Target, a 2Fe-2S ferredoxin-type domain-containing protein from Alphaproteobacteria: MSTIHLTFVDAAGGHHVISGVSPGRTLMEAGRENGISGILVDCGGACACATCHVHVEPEWLAELGGPNDLESSMLDLEEALQDNSRLSCQVPLTEAMDGLIVWVPRR

Starting antibody Fv, numbered sequentially along each chain: VH: QVQLVQSGAEVKKPGASVKVSCKAFGYTSLEYAVHWVRQAPGQGLEWVGWIFLDDGETNYAQKFQGRVTMTRDTSISTAYMELSRLRSDDTAVYYCARNLDPSSYFDIWGQGTMVTVSS VL: DIQMTQSPSSVSASVGDRVTIACRASESIYRALNWYQQRPGKAPQLLIYAASKLYSGVPSRFSGSGSGTDFTLTINSLQPEDFATYYCQQVFGDHRTFGGGTKLEIK

The predicted pose of the binder on its target:
């Protein structure tokens, strides 16, 4: 299974690329393990908080699909909520996601 | 409708300091950075640094470290850039720029402030 | 800081021509590259972001390509309003670096 690379864009517009990521991990796990600022894990990824909130680049929305009801309820707690919002702990990575770009809202 | 308005032109002598302001109109969000970019006459664009308006965190290009200070006043949605120990090659138009939302590009620019440093 | 080398420094072309401008990064920046147009006496305006993505409202005759260290801006069917100076900008990490610029003169 090939590794993928991901890009997290910070609130100052800086690209932070993480390479060598194994599919099957979550987007949150990849970001946290590589020190991406703004990816918090208050609930450990159990979808009981919204601290791992990201905005998905619009071209990737169809690939990722939308949040389920639980994720949507947690996202409603966020001031930075947008149509492309996801909780990164609820995004399992696949090989098709090589080159995924997400923006990290600032707290 | 959304715009950045900068302070007026300045003429300074070598060794002085200059402080340029950049006031935001048409929005209230403090969640993203204001960048400063300068351009000497007939020359290219040069990034100076950025400041987050919400907490005042800054990052400066290496060339300007130690001479530039960026500050802000959140009550009036204004960012400032101060450049000290001016010399003639600091003569330039200074732009502020930012994105409307978190992004990697500048989609909103101020009109520019001409700073002239001459004896 | 990552150095950006832009070429050529100037080019003269006729209306209807295709023009290609190159930008090279001193190290891989993946797709963390923007292109700006600056008309005389004006602030720069965004054309392309993330190496190849066309900014809203920008004519489709502009296109961007490349990744890693080598990037290209192409203008197809040059129009009179395209005489301007073009800059690439790397947005990788915490700092930003512009290329030296390419002045496009219409014959």
């Amino acid at each position: 299974m090939s590794t993928i690379h991901l890009t997290f864009v910070d609130a100052a517009g800086g690209h932070h690329v993480i390479s060598g990521v194994s599919p099957g991990r979550t987007l949150m796990e990849a970001g946290r393990e590589n020190g991406i600022s703004g990816i918090l894990v208050d609930c450990g990824g159990a979808c009981a908080c919204a601290t791992c909130h990201v905005h998905v680049e619009p071209e990737w929305l169809a690939e990722l699909g939308g949040p389920n009801d639980l994720e949507s309820s947690m996202l409603d707690l966020e001031e930075a909520l947008q149509d492309n919002s996801r909780l990164s702990c609820q995004v399992p990575l696949t090989e098709a996601m090589d080159g995924l770009i997400v923006w990290v809202p600032r707290r | 409708q959304v715009q950045l308005v900068q302070s007026g032109a300045e003429v300074k002598k070598p060794g002085a300091s200059v402080k340029v302001s950049c006031k935001a109109f048409g929005y209230t969000s403090l969640e993203y950075a204001v960048h400063w970019v300068r351009q000497a006459p007939g020359q290219g664009l040069e990034w100076v640094g950025w400041i987050f308006l919400d907490d005042g965190e800054t990052n400066y290009a290496q060339k300007f470290q130690g001479r530039v200070t960026m500050t802000r006043d959140t009550s009036i949605s204004t960012a400032y850039m101060e450049l000290s120990r001016l010399r003639s090659d600091d003569t330039a138009v200074y732009y502020c720029a930012r994105n409307l939302d978190p992004s990697s590009y500048f989609d909103i620019w101020g009109q520019g402030t001409m700073v002239t440093v001459s004896s | 800081d990552i150095q950006m080398t832009q070429s050529p420094s100037s080019v003269s072309a006729s209306v209807g021509d295709r023009v290609t401008i190159a930008c090279r990064a001193s190290e891989s920046i993946y797709r963390a590259l923007n292109w700006y147009q600056q008309r005389p006496g004006k602030a720069p305006q965004l054309l392309i972001y993330a190496a190849s993505k066309l900014y809203s409202g920008v004519p489709s005759r502009f296109s961007g390509s490349g990744s890693g260290t080598d990037f290209t801006l192409t203008i197809n069917s040059l129009q009179p309003e395209d005489f301007a100076t073009y800059y690439c900008q790397q947005v990788f990490g915490d700092h930003r670096t512009f290329g030296g610029g390419t002045k496009l003169e219409i014959k």

All structures here are computed, and every statement about binding comes from a prediction of the interface rather than a measurement.

## Variant 1: VL Y30R

With the starting design as the template, VL Y30R is expected to hurt binding. The CDR-L1 tyrosine lies against target H5 and V17. Arginine keeps touching V17 and hydrogen bonds to its backbone, but gives up H5, and the backbone bond between VL G93 and target H15 also disappears. A flat ring probably covers this strand surface better than a flexible, charged chain.

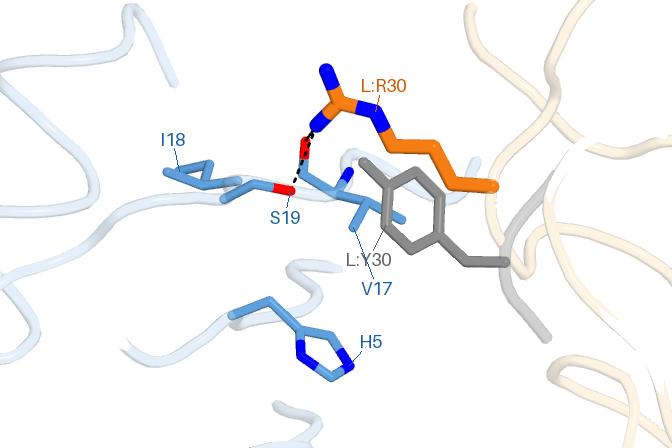
VL Y30R near target H5 and V17, with the old side chain gray, the new one orange and target residues blue. Each close-up shows one of several predicted models, with close polar atoms joined by dashes; some don't hold up in repeat predictions, and the text doesn't count them.

## Variant 2: VL V91Y and R96H

Together, VL V91Y and R96H are expected to hurt. Tyrosine preserves valine's backbone hydrogen bond and packing with target H15. Histidine, shorter than arginine, loses the bond to the backbone of target A12 and only grazes that loop. Lost reach is a plausible cause, though the pair does not separate the two effects.

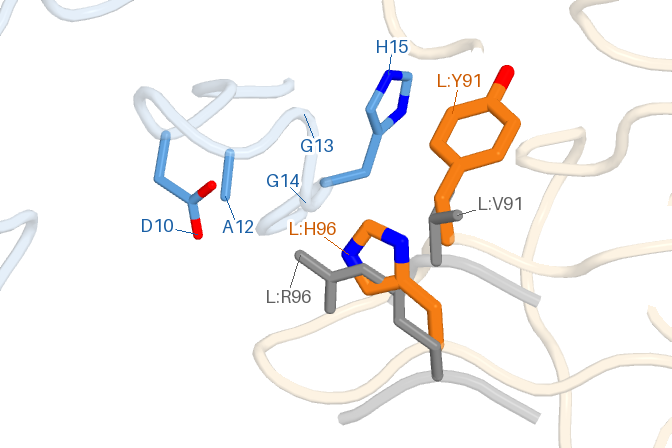
VL V91Y and R96H beside target A12, G13, G14 and H15.

## Variant 3: VL R96L

VL R96L alone is expected to hurt. Leucine's side chain cannot donate arginine's hydrogen bond to the target A12 backbone, and it finds no lasting contact instead. Both replacements at this CDR-L3 position suggest that it needs a long hydrogen bond donor.

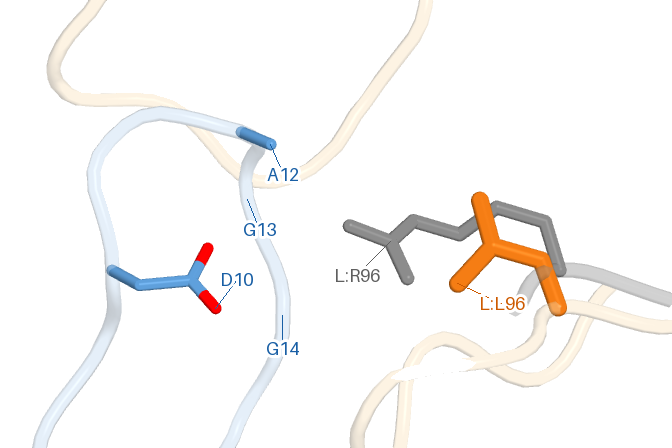
VL R96L near target D10, A12, G13 and G14.

## Variant 4: VH S103I and VL G93K

Combining VH S103I with VL G93K is expected to hurt badly. In the template, VH S103 only brushes target V9, G13 and W103, while VL G93 bonds backbone to backbone with target H15. The variant cannot be placed reliably on the target, so its contacts are unknown. Either larger side chain might crowd the interface.

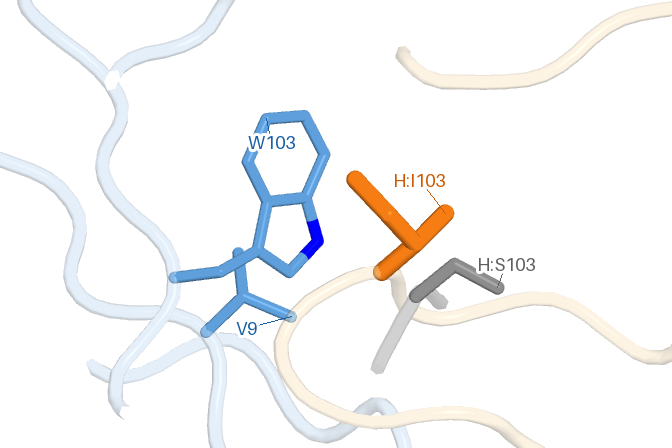
VH S103I laid onto the template's pose, near target V9 and W103.

## Variant 5: VH H35Y and VL D94E

The pair VH H35Y and VL D94E is expected to hurt greatly. Beforehand, VH H35 hydrogen bonds to the target A12 backbone, and VL D94 sits near the like charge of target D10. Tyrosine may be too bulky, and glutamate keeps the negative charge, but no dependable model of the complex emerges to show which matters.

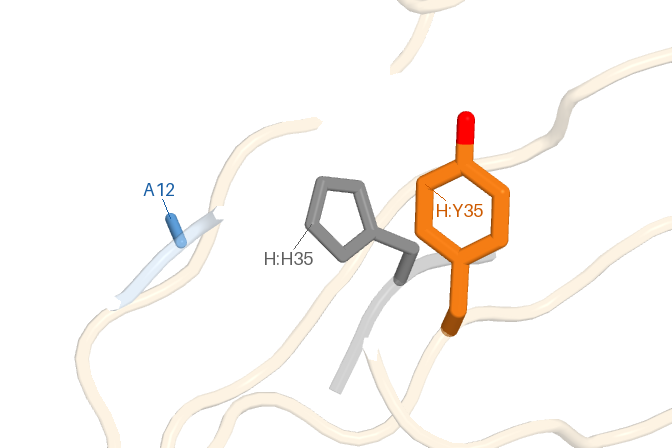
VH H35Y beside target A12.

## Variant 6: VL G93D

On its own, VL G93D is expected to hurt severely. Glycine's backbone bonds to that of target H15, whereas the aspartate variant has no convincing docked arrangement. Such a close approach between main chains may depend on glycine's small size or its unusual backbone freedom.

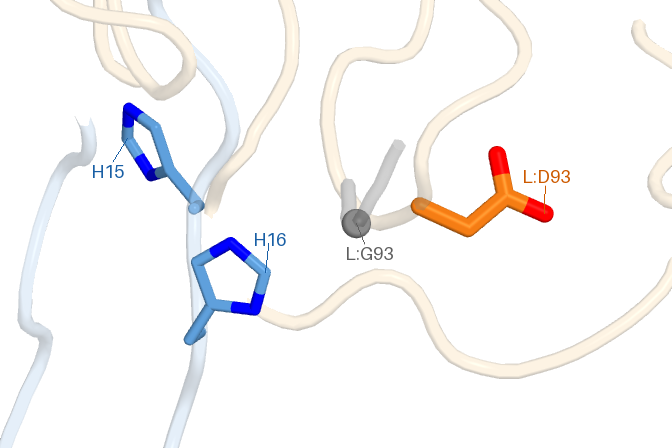
VL G93D superimposed on the template's pose, near target H15 and H16.

## Variant 7: VH E31K and P102E

The pair VH E31K and P102E is expected to help greatly. In CDR-H1, lysine removes a negative charge close to target E79 and lightly touches target R106 and R107. In CDR-H3, proline packs against target W103 and bonds to it through its own backbone. Glutamate gives up that bond but keeps the packing, and both rests against and hydrogen bonds to target H55.

VH S104 also gains a bond to the target G13 backbone, although some contacts with target A12 and R106 drop out. Relief of repulsion and the new polar contact may both contribute. Both substitutions are carried forward in the new template.

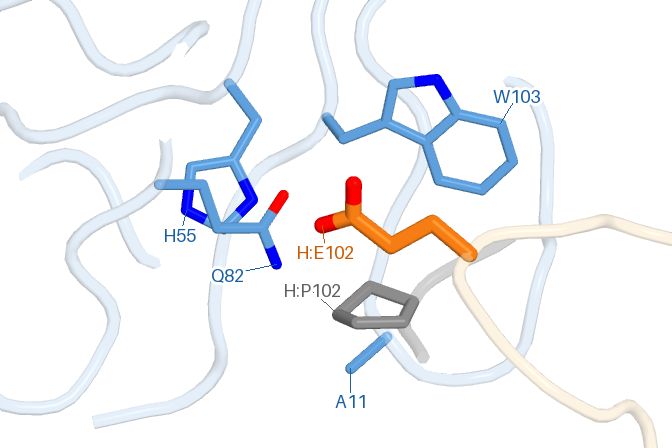
VH P102E among target A11, H55, Q82 and W103.

## Variant 8: VL R31T

VL R31T is expected to make little difference, and the template stays. In this background neither arginine nor threonine holds a steady contact with the target, which probably explains the tolerance.

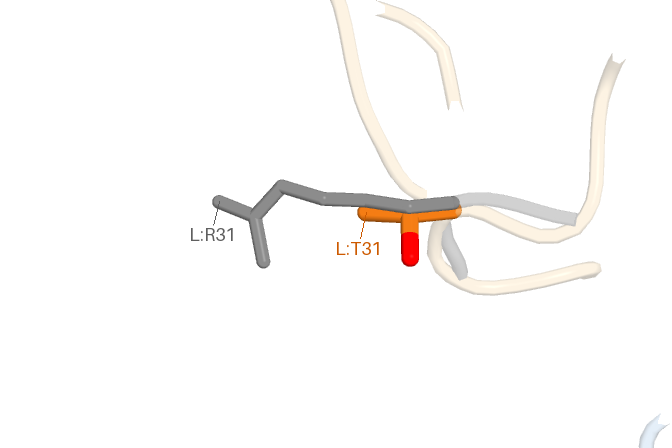
VL R31T, with no target residue close enough to draw.

## Variant 9: VH E57K

The charge reversal VH E57K leaves predicted binding about the same and is not kept. The CDR-H2 glutamate's salt bridge to target R106 goes, and lysine finds no stable partner. VH D55 still pairs with R106, and a new salt bridge between VH K31 and target E79 may offset the loss.

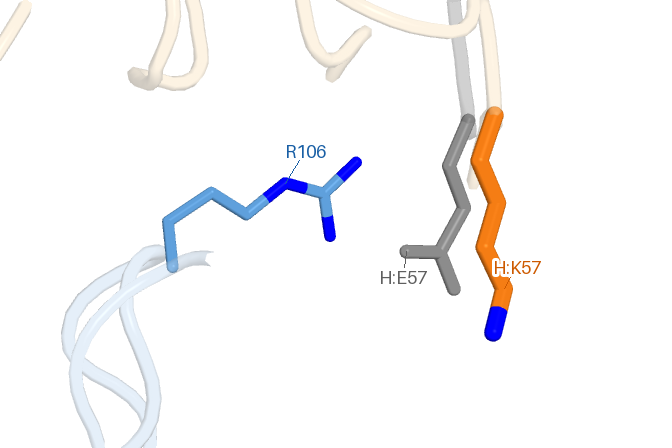
VH E57K near target R106.

## Variant 10: VH E102D and VL F92V

VH E102D with VL F92V is expected neither to help nor to hurt, so the template is unchanged. Aspartate retains the hydrogen bond to target H55 and the packing against H55 and W103. Valine loses phenylalanine's contact with target V17 and merely skims target H15, suggesting that this ring is dispensable here.

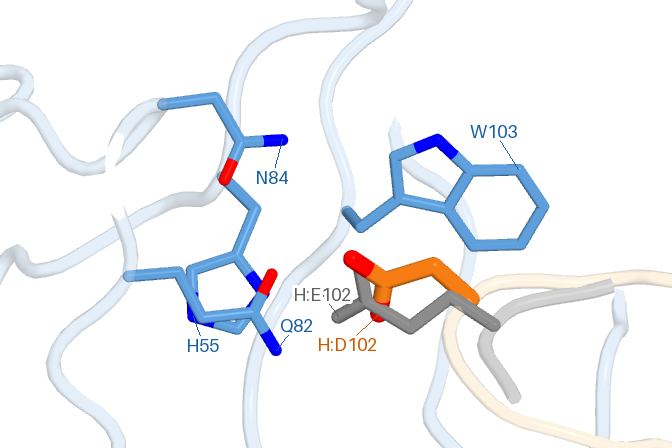
VH E102D with target H55, Q82, N84 and W103.

## Variant 11: VH F52M and VL Y30P

Introducing VH F52M and VL Y30P is expected to hurt. Methionine touches target A11 and R106, as phenylalanine does. Proline keeps tyrosine's contact with target V17 but loses target H5. That loss echoes VL Y30R, although the methionine or a change in loop shape could also be responsible.

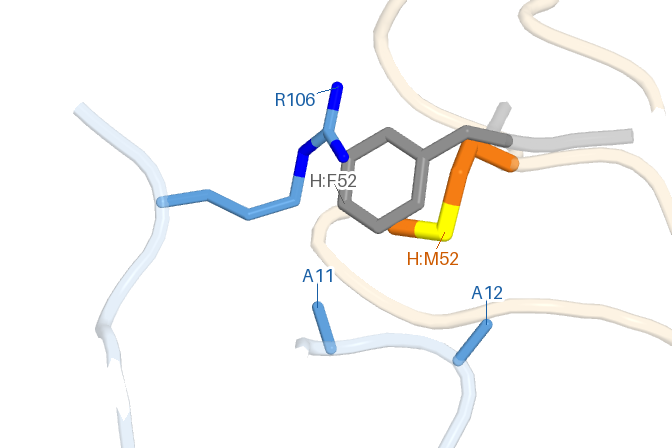
VH F52M beside target A11, A12 and R106.

## Variant 12: VH E102L

The substitution VH E102L is expected to hurt. Leucine still lies against target H55 and W103 but cannot hydrogen bond to the histidine, and VH S104 loses its bond to the target G13 backbone. Packing alone therefore seems less suitable here than packing combined with a hydrogen bond acceptor.

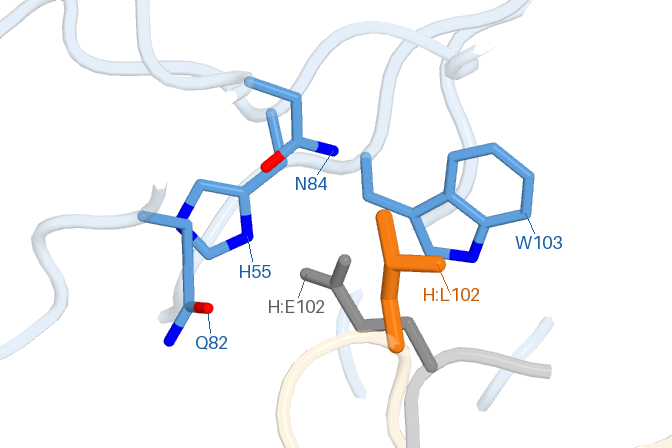
VH E102L with target H55, Q82, N84 and W103.

## Variant 13: VL G93D

Made in the current template, VL G93D is again expected to hurt severely. Aspartate loses glycine's backbone bond to target H15 and makes only glancing contact with target G14 and H15. The same result in two backgrounds supports the idea that a side chain here disrupts pairing with the target strand.

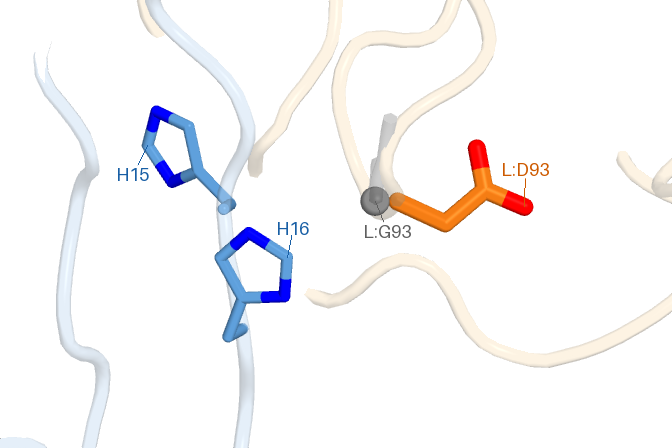
VL G93D beside target H15 and H16.

## Variant 14: VH E102D

By itself, VH E102D is expected to be neutral, and glutamate stays in the template. The shorter acid makes the same hydrogen bond to target H55 and still touches H55 and W103. Set beside the leucine variant, this suggests that the carboxylate matters more than the length of the side chain.

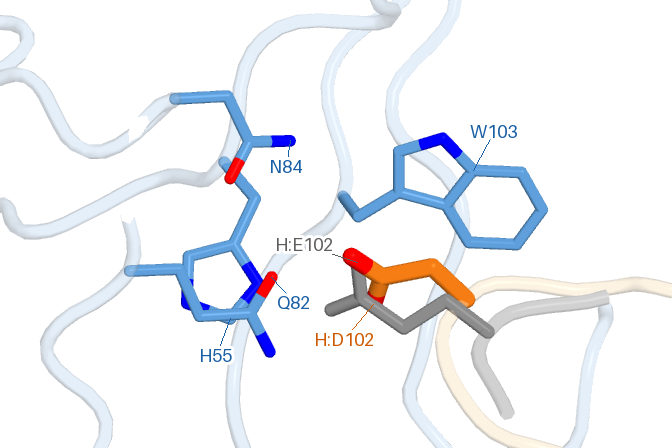
VH E102D near target H55 and W103.

## Variant 15: VH A33P

VH A33P is expected to help, and it joins the template. Alanine and proline both sit against target A12, so the local contact does not explain the gain. Elsewhere, VH F52 regains target A12, VH D54 recovers its salt bridge to target R106, and VL F92 reaches target H15. Proline may stiffen CDR-H1 in a shape that seats the neighboring loops better.

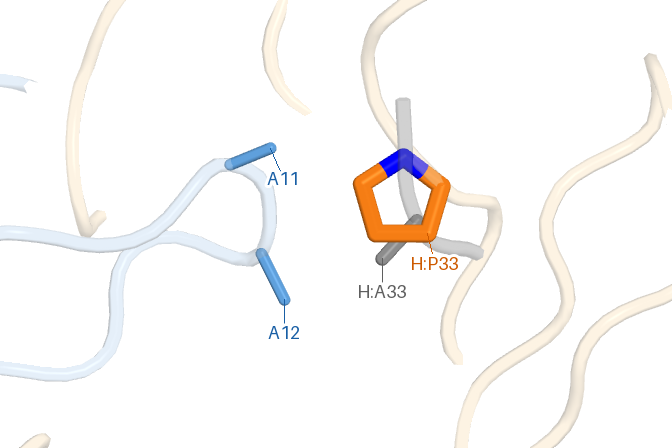
VH A33P beside target A11 and A12.

## Variant 16: VH S103V and VL A32Q

Pairing VH S103V with VL A32Q is expected to hurt badly. Valine, like serine, scarcely meets target G13 and W103. Glutamine keeps alanine's contact with target H15 and adds a hydrogen bond, but VL F92 loses H15 and VL K53 loses its salt bridge to target E57. Extra bulk at either site may shift the interface enough to outweigh the added bond.

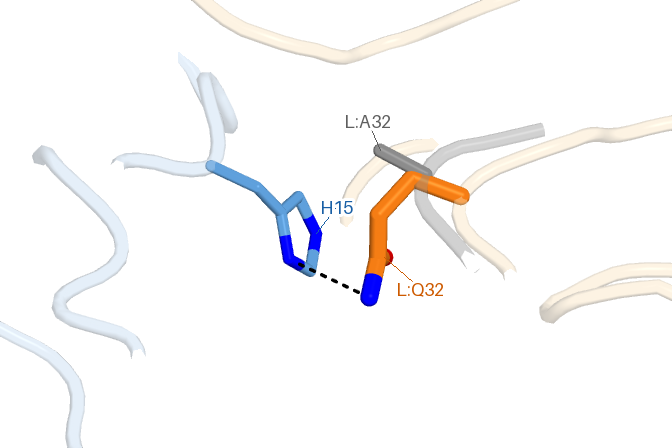
VL A32Q beside target H15.

## Final design

The best predicted design is variant 15, which carries VH E31K, A33P and P102E and is expected to bind far better than the start.

Its sequence: VH: QVQLVQSGAEVKKPGASVKVSCKAFGYTSLKYPVHWVRQAPGQGLEWVGWIFLDDGETNYAQKFQGRVTMTRDTSISTAYMELSRLRSDDTAVYYCARNLDESSYFDIWGQGTMVTVSS VL: DIQMTQSPSSVSASVGDRVTIACRASESIYRALNWYQQRPGKAPQLLIYAASKLYSGVPSRFSGSGSGTDFTLTINSLQPEDFATYYCQQVFGDHRTFGGGTKLEIK

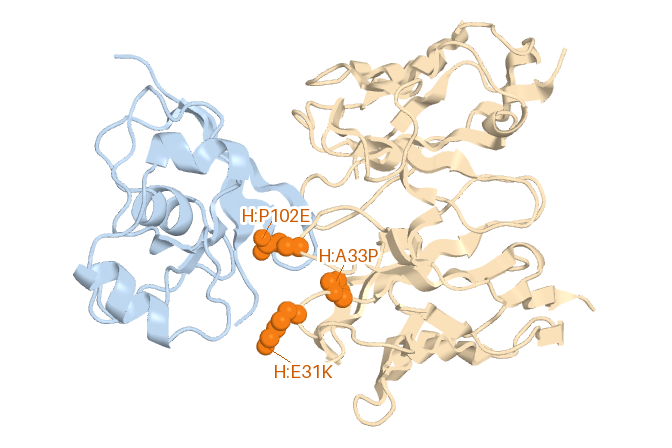
The final complex, with the target pale blue, the binder pale orange and the side chains changed by VH E31K, A33P and P102E as orange spheres.

## What this target wants

The predictions favor a close fit along the target's loop and strand from A11 to V17. VL V91 and G93 pair with the backbone of target H15, and glycine appears strongly preferred at VL 93. Target A12 suits a long donor at VL 96, such as arginine, and proline at VH 33, with VH W50 and F52 packed alongside. Tyrosine at VL 30 covers target H5 and V17.

Around that core, the models favor either acid at VH 102, facing target H55 and W103. Lysine at VH 31 avoids repulsion from target E79, though its separate effect is untested. Acids in CDR-H2 meet target R106, and VL K53 meets target E57 and E59. VH E57, VL R31 and probably VL F92 tolerate change.

The predictions argue against adding a side chain at VL 93, shortening VL R96, replacing the aromatic ring of VL Y30 or making VH 102 purely hydrophobic. Added bulk at VH 35, VH 103 and VL 32 is also suspect, although that evidence comes only from paired substitutions.